The target is an SGTA homodimerisation domain-containing protein from Mesangiospermae.

Target sequence: MASDLVTKANEAFIDDHFELAVDLYSQAIAITPNNADLFADRAQANIKLRNFTGNLFVNMIPLHSW

Starting binder sequence: PSEPELFLLNAAGLFSFTVHQYVEAIKNGASEARIRRLFLRLKDVYQEMQKVLEEYGIDPDFLPFSPEDKEVIKLIEEDQ

This is the structural model for those sequences.
């Protein structure tokens, strides 16, 4: 279940469909919230979108204790 | 900070986290595929930060890079 979402998210990212990638990574995170690699993947996709909102730190919460 | 500056601080956070993963992967003998994936992410994130610095005229010294980050940045620049 989560692995299928990650596979599709990675494919979306490779195809430059970054909004779709963020959505799919977010769904995978909801299932496995302890996986730091998923948060990093989503953060990278948000960087490609130039998402300037403060939510980028929220995307990184399990990665850092800021 | 301005919106571009907030972007840069967030991107630097991802960069530093990924530098940590990259260094740990090398120390622990992770697969070549894992190490390459981490390095490619570092290159991609660094490139996006450089674009924003240039676009908005922000001093590169604004970025809070650690000595470890700077060592990896040298590798990225040599690879380019």
């Amino acid at each position: 279940m989560a692995s299928d979402l990650v596979t599709k998210a990675n494919e979306a990212f490779i195809d430059d469909h970054f909004e779709l990638a963020v959505d799919l990574y977010s769904q995978a995170i909801a299932i496995t919230p302890n996986n730091a690699d998923l948060f990093a993947d989503r953060a990278q996709a948000n960087i490609k979108l130039r998402n300037f909102t403060g939510n980028l730190f929220v995307n990184m919460i399990p990665l850092h204790s800021w | 900070p301005s919106e571009p500056e907030l972007f840069l601080l967030n991107a630097a956070g991802l960069f530093s986290f990924t530098v940590h993963q990259y260094v740990e992967a090398i120390k622990n003998g992770a697969s070549e595929a894992r190490i390459r994936r981490l390095f490619l992410r570092l290159k991609d994130v660094y490139q996006e930060m450089q674009k924003v610095l240039e676009e908005y005229g922000i001093d590169p010294d604004f970025l809070p890079f650690s000595p470890e980050d700077k060592e990896v940045i040298k590798l990225i620049e040599e690879d380019q």

All structures and outcomes here are computed predictions, and none has been tested by experiment.

What does G13Y do, given that Gly13 in the binder's first helix only grazes the target's Trp66? The modelled interface improves, and this mutant becomes the current lead. Tyr13 rests against Trp66 and hydrogen-bonds to it, probably filling space that glycine leaves empty.

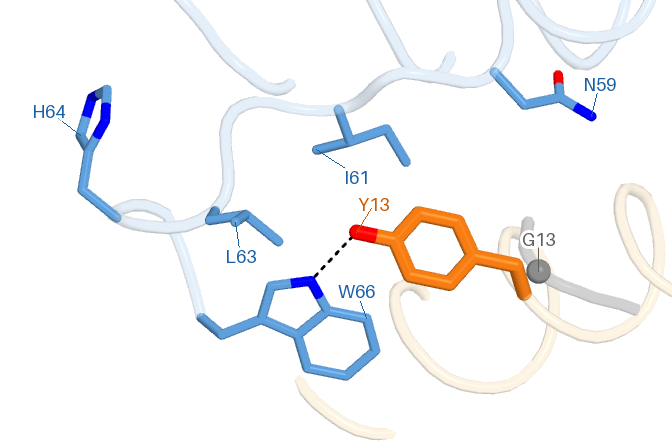
G13Y, with the old residue gray, the new one orange and target residues, including Ile61 and Trp66, blue. Dashes in these pictures mark polar contacts in a single prediction; only those that persist from model to model count as bonds in the text.

The binder's Glu3 lies against target Phe52, while its Arg41, in the second helix, contacts target Ala40, forms a salt bridge with Asp41 and hydrogen-bonds to Gln44. How does E3D+R41M fare? It is computed to be strongly unfavorable. Asp3 still meets Phe52, but Met41 merely leans on Gln44, and binder Gln21 loses its hydrogen bond to target Asp37. Losing arginine's polar bonds is the likelier cause, though neither change is isolated.

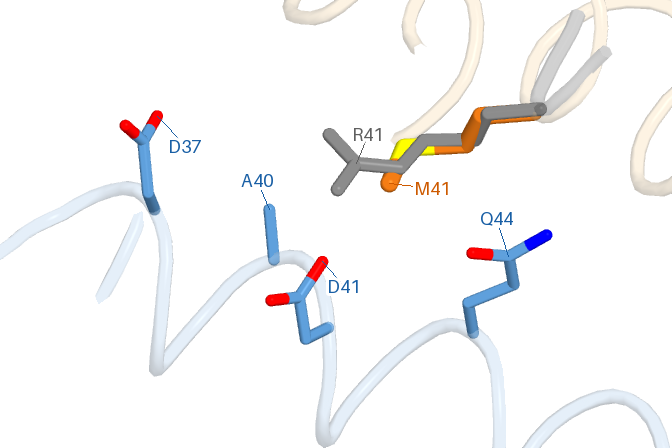
R41M beside target Asp37, Ala40, Asp41 and Gln44.

What follows from L14I+Y56I, where binder Leu14 nestles among target Ala40, Ala43, Gln44 and Ile47, and binder Tyr56 brushes target Phe52? The pair is predicted to impair binding severely, and the binder can no longer be placed reliably. Isoleucine branches close to the backbone and may fit Leu14's site poorly, although Y56I could contribute.

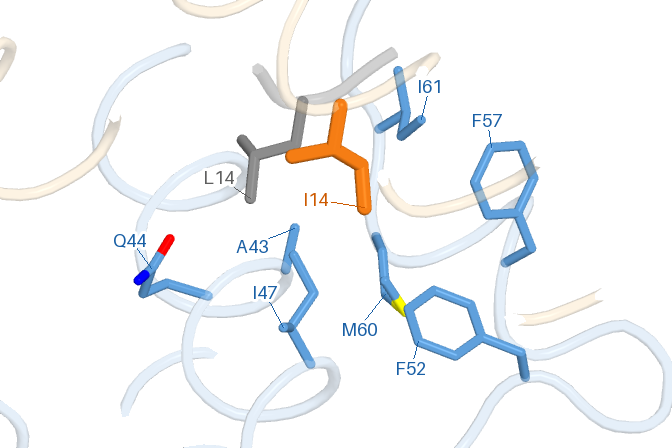
L14I with target residues including Ala43, Gln44 and Ile47.

Binder Asn10 touches Phe57 in a target loop, and binder Lys51 hardly reaches target Arg50. What is the effect of N10Q+K51D? It is predicted to stabilize the complex, and both changes enter the current lead. Gln10 contacts target Leu56 and Phe57 and hydrogen-bonds to the latter's backbone, plausibly through its extra reach. Asp51 stays marginal, but its negative charge may suit Arg50, so either change could be responsible.

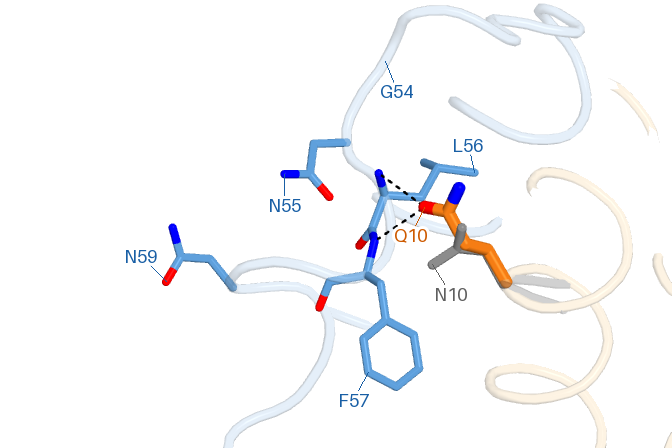
N10Q alongside target Asn55, Leu56 and Phe57.

What about Y13L+D51K, when binder Tyr13 contacts target Ile61 and hydrogen-bonds to Trp66, and binder Asp51 skims target Arg50? The modelled interface deteriorates. Leu13 scarcely meets Trp66, Lys51 is peripheral, and binder Gln10 no longer rests on target Phe57. The smaller side chain at 13 or the positive charge restored near Arg50 could be the cause.

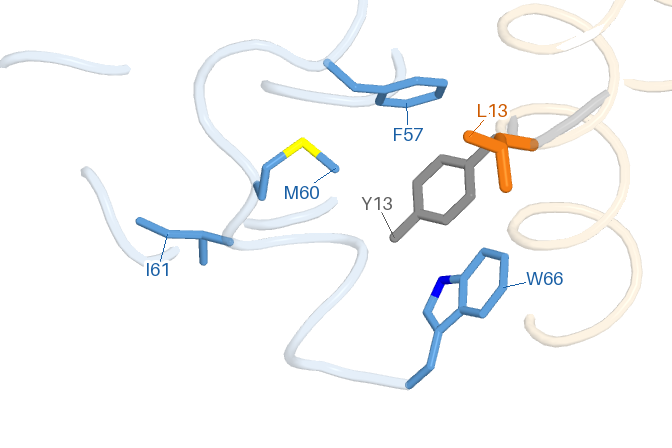
Y13L near target Phe57, Met60, Ile61 and Trp66.

Binder Ser16 sits against target Trp66, while binder Asp44 hydrogen-bonds to target Gln44 and pairs with Lys48. How does the complex respond to S16T+D44I? This mutant is predicted to destabilize it greatly. Thr16 retains the Trp66 contact, but Ile44 only brushes target Phe13, Gln44 and Lys48. The damage probably comes from putting a hydrocarbon where polar partners await a carboxylate.

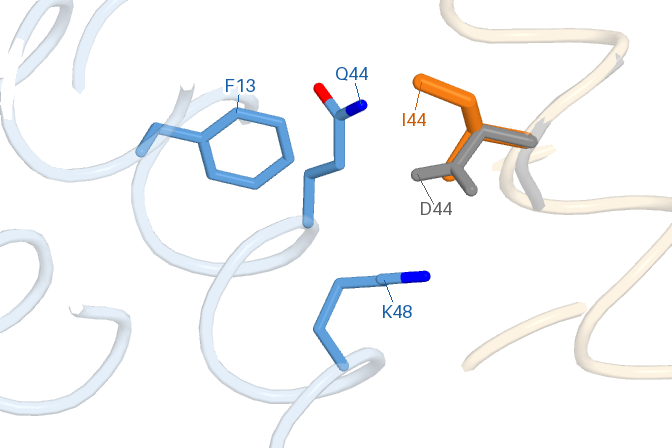
D44I with target Phe13, Gln44 and Lys48.

What happens when Y13W+V45L enlarges both binder Tyr13, which engages target Ile61 and Trp66, and binder Val45, which meets target Ile47? The result is computed to be highly unfavorable. Both new residues keep those neighbors, but the hydrogen bond to Trp66 disappears. Binder Ala11 and Leu14 also lose Ile47, and binder Phe17 loses target Ser65. Extra bulk at either position may push the first helix out of place.

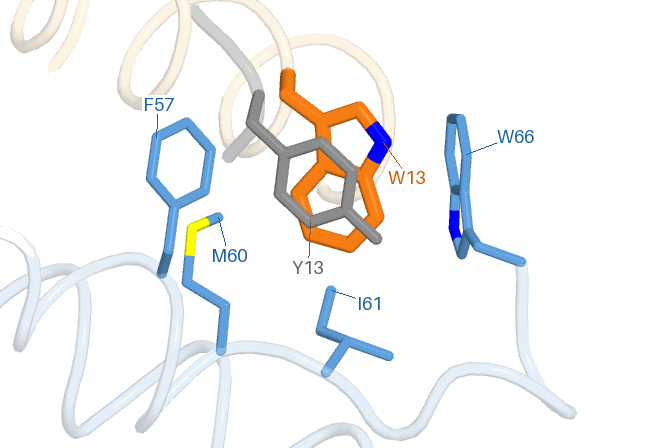
Y13W near target Phe57, Met60, Ile61 and Trp66.

Binder Arg34 forms a salt bridge with target Asp37. What does reversing its charge with R34E do? The change is predicted to impair binding. Glu34 finds no lasting partner, and binder Arg37 and Arg41 take up bridges to Asp37. These apparently fail to make up for the lost pairing and for placing one acid near another.

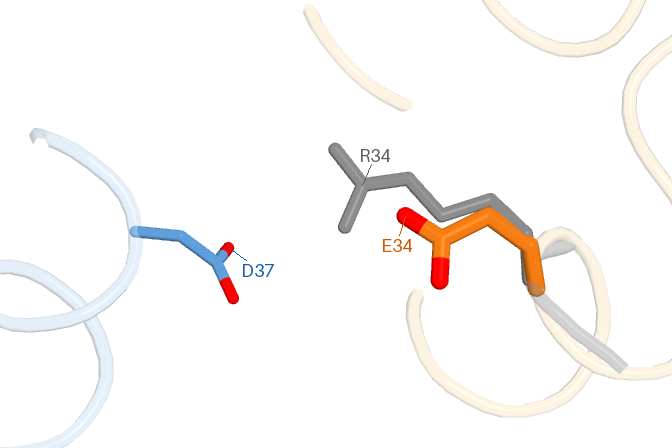
R34E and target Asp37.

How does L14H turn out, with binder Leu14 seated among target Ala40, Ala43, Gln44 and Ile47? The modelled interface deteriorates drastically, and no dependable binding arrangement emerges. This largely nonpolar patch probably cannot satisfy the polar atoms of a histidine ring.

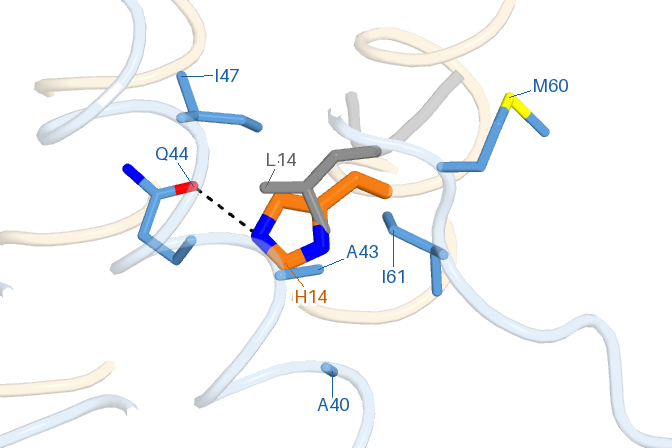
L14H among target Ala40, Ala43, Gln44 and Ile47.

Near the binder's N-terminus, Glu3 contacts target Phe52 and Pro4 only just reaches it. What comes of E3A+P4I? It is predicted to improve binding and becomes the current lead. Ile4 now lies against Phe52, while Ala3 merely grazes it and Gly54. Binder Leu6 and Val52 gain contacts with target Gly54 and Phe52 respectively, and binder Gln10 bonds to the backbone of target Val58. Better hydrophobic cover for Phe52 is a plausible reason, though the two changes cannot be separated.

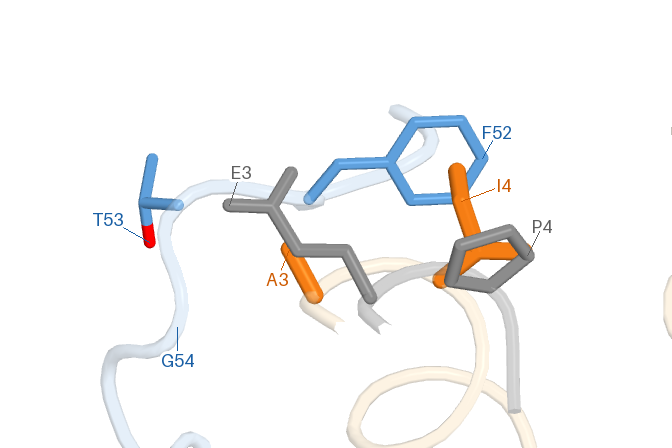
E3A+P4I beside target Phe52, Thr53 and Gly54.

What does R34H+R41H do, given that these binder arginines bridge to target Asp37 and Asp41 respectively, with Arg41 also bonding to Gln44? It is predicted to destabilize the complex markedly. His34 has no steady partner, His41 rests on target Phe13 and Gln44, and several first-helix contacts with the target loop vanish. Histidine, shorter and mostly neutral, is presumably a poor match for these acids.

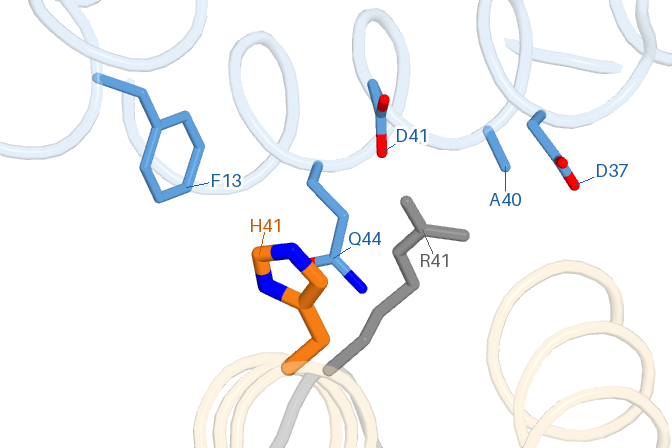
R41H with target Phe13, Asp41 and Gln44.

Binder Arg37 also forms a salt bridge with target Asp41. How does R37Y compare with the current lead? It is computed to be very unfavorable. Tyr37 hydrogen-bonds to Asp41, but binder Leu6, Phe7 and Gln10 lose links to target Gly54, Phe57 and Asn55 respectively. A neutral hydrogen bond seems an inadequate substitute for the charge pair.

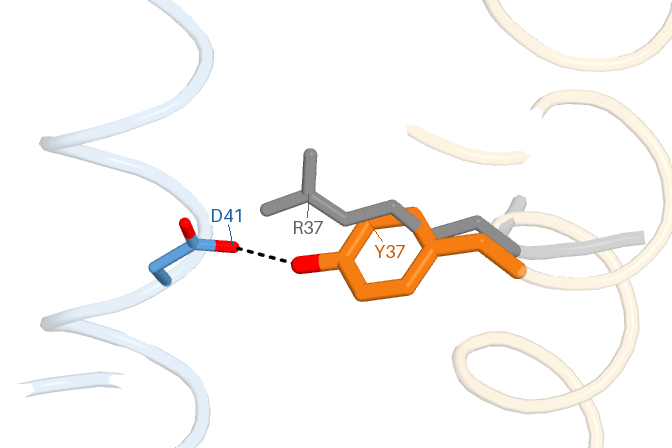
R37Y and target Asp41.

What does Y13L do alone, now that binder Tyr13 contacts target Val58, Ile61 and Trp66 and hydrogen-bonds to the last? Predicted binding is essentially unchanged, and the current lead keeps tyrosine. Leu13 touches only Val58, so the ring and its hydrogen bond appear dispensable here. This hints that D51K mattered in Y13L+D51K, although the current lead has changed since then.

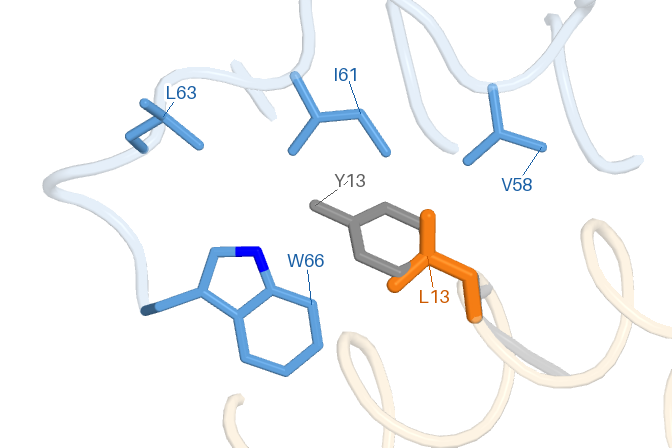
Y13L near target Val58, Ile61, Leu63 and Trp66.

Binder Arg41 touches target Ala40, bridges to Asp41 and bonds to Gln44. What if R41Q makes it neutral but leaves it polar? The modelled interface deteriorates sharply. Gln41 hydrogen-bonds to Asp41 and has a backbone hydrogen bond with Gln44, but the salt bridge is gone, as is the bond from binder Gln21 to target Asp37. Arginine's charge and length both seem important, consistent with the methionine and histidine mutants.

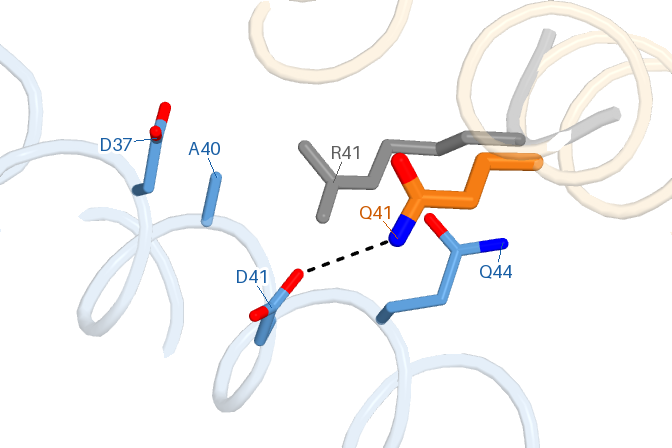
R41Q beside target Asp37, Ala40, Asp41 and Gln44.

Where does R37N+D51P lead, with binder Arg37 paired to target Asp41 and binder Asp51 at the edge of target Arg50? It is predicted to impair binding greatly. Asn37 makes no persistent contact, Pro51 remains marginal, and some contacts with the target loop are lost. The missing salt bridge may be to blame, as with R37Y, and proline may also distort the second helix.

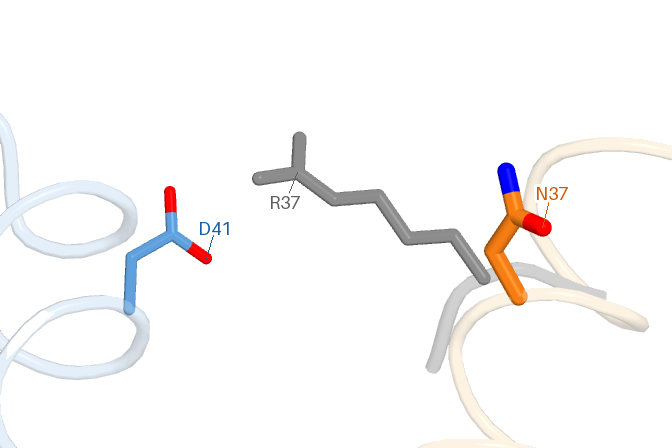
R37N and target Asp41.

Binder Gln21 hydrogen-bonds to target Asp37, while binder Glu48 lies on target Ile47 and bridges to Lys48 and Arg50. What results from Q21L+E48D? The pair is computed to be unfavorable. Leu21 cannot form the hydrogen bond, and the shorter Asp48 keeps Ile47 and Lys48 but loses Arg50. Binder Arg41 gains a bridge to target Asp37 while giving up its hydrogen bond to Gln44. Any of these losses could explain the result.

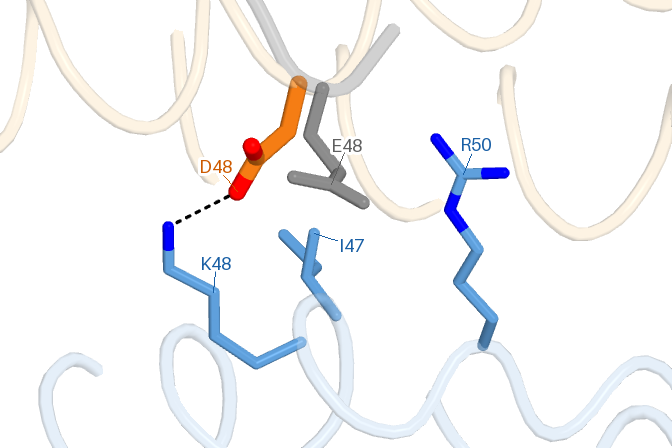
E48D with target Ile47, Lys48 and Arg50.

The best design overall carries E3A+P4I+N10Q+G13Y+K51D. Together these changes are predicted to improve binding greatly over the start, and the interface is modelled with confidence.

Final binder sequence: PSAIELFLLQAAYLFSFTVHQYVEAIKNGASEARIRRLFLRLKDVYQEMQDVLEEYGIDPDFLPFSPEDKEVIKLIEEDQ

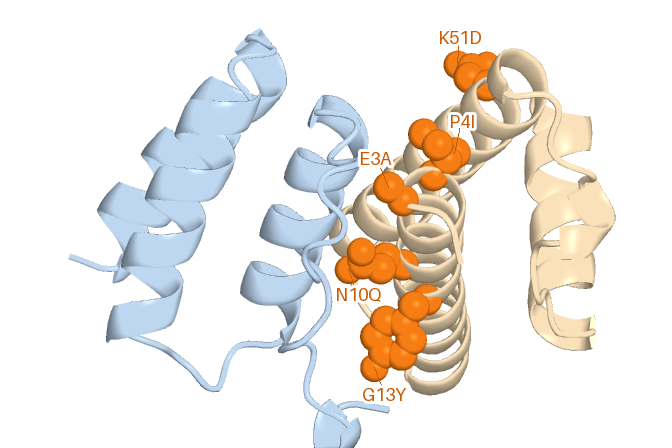
The final complex, with the target pale blue, the binder pale orange and side chains that differ from the start as orange spheres.

The predictions favor a binder that covers the target's nonpolar patches and matches the charges along its helix. Binder position 14 calls for leucine against target Ala40, Ala43 and Ile47, with binder Phe7, Ala11 and Val45 also gathered around Ile47. At the target's loop, the favored design offers hydrophobic Ile4 to Phe52 and Gln10 to the backbone, though each arrived with a second change. Binder position 13 does better with tyrosine than glycine, and leucine serves about equally well in the final design.

On the binder's second helix, the predictions favor arginines at 34, 37 and 41 facing target Asp37 and Asp41, and acids at 44 and 48 facing target Lys48 and Arg50. They argue against neutralizing or reversing those arginines and against histidine at 14. Less certainly, because the changes came in pairs, they also discourage isoleucine at 14, hydrophobic residues at 21 or 44, a shorter acid at 48, added bulk at 13 and 45 together, and proline within the second helix.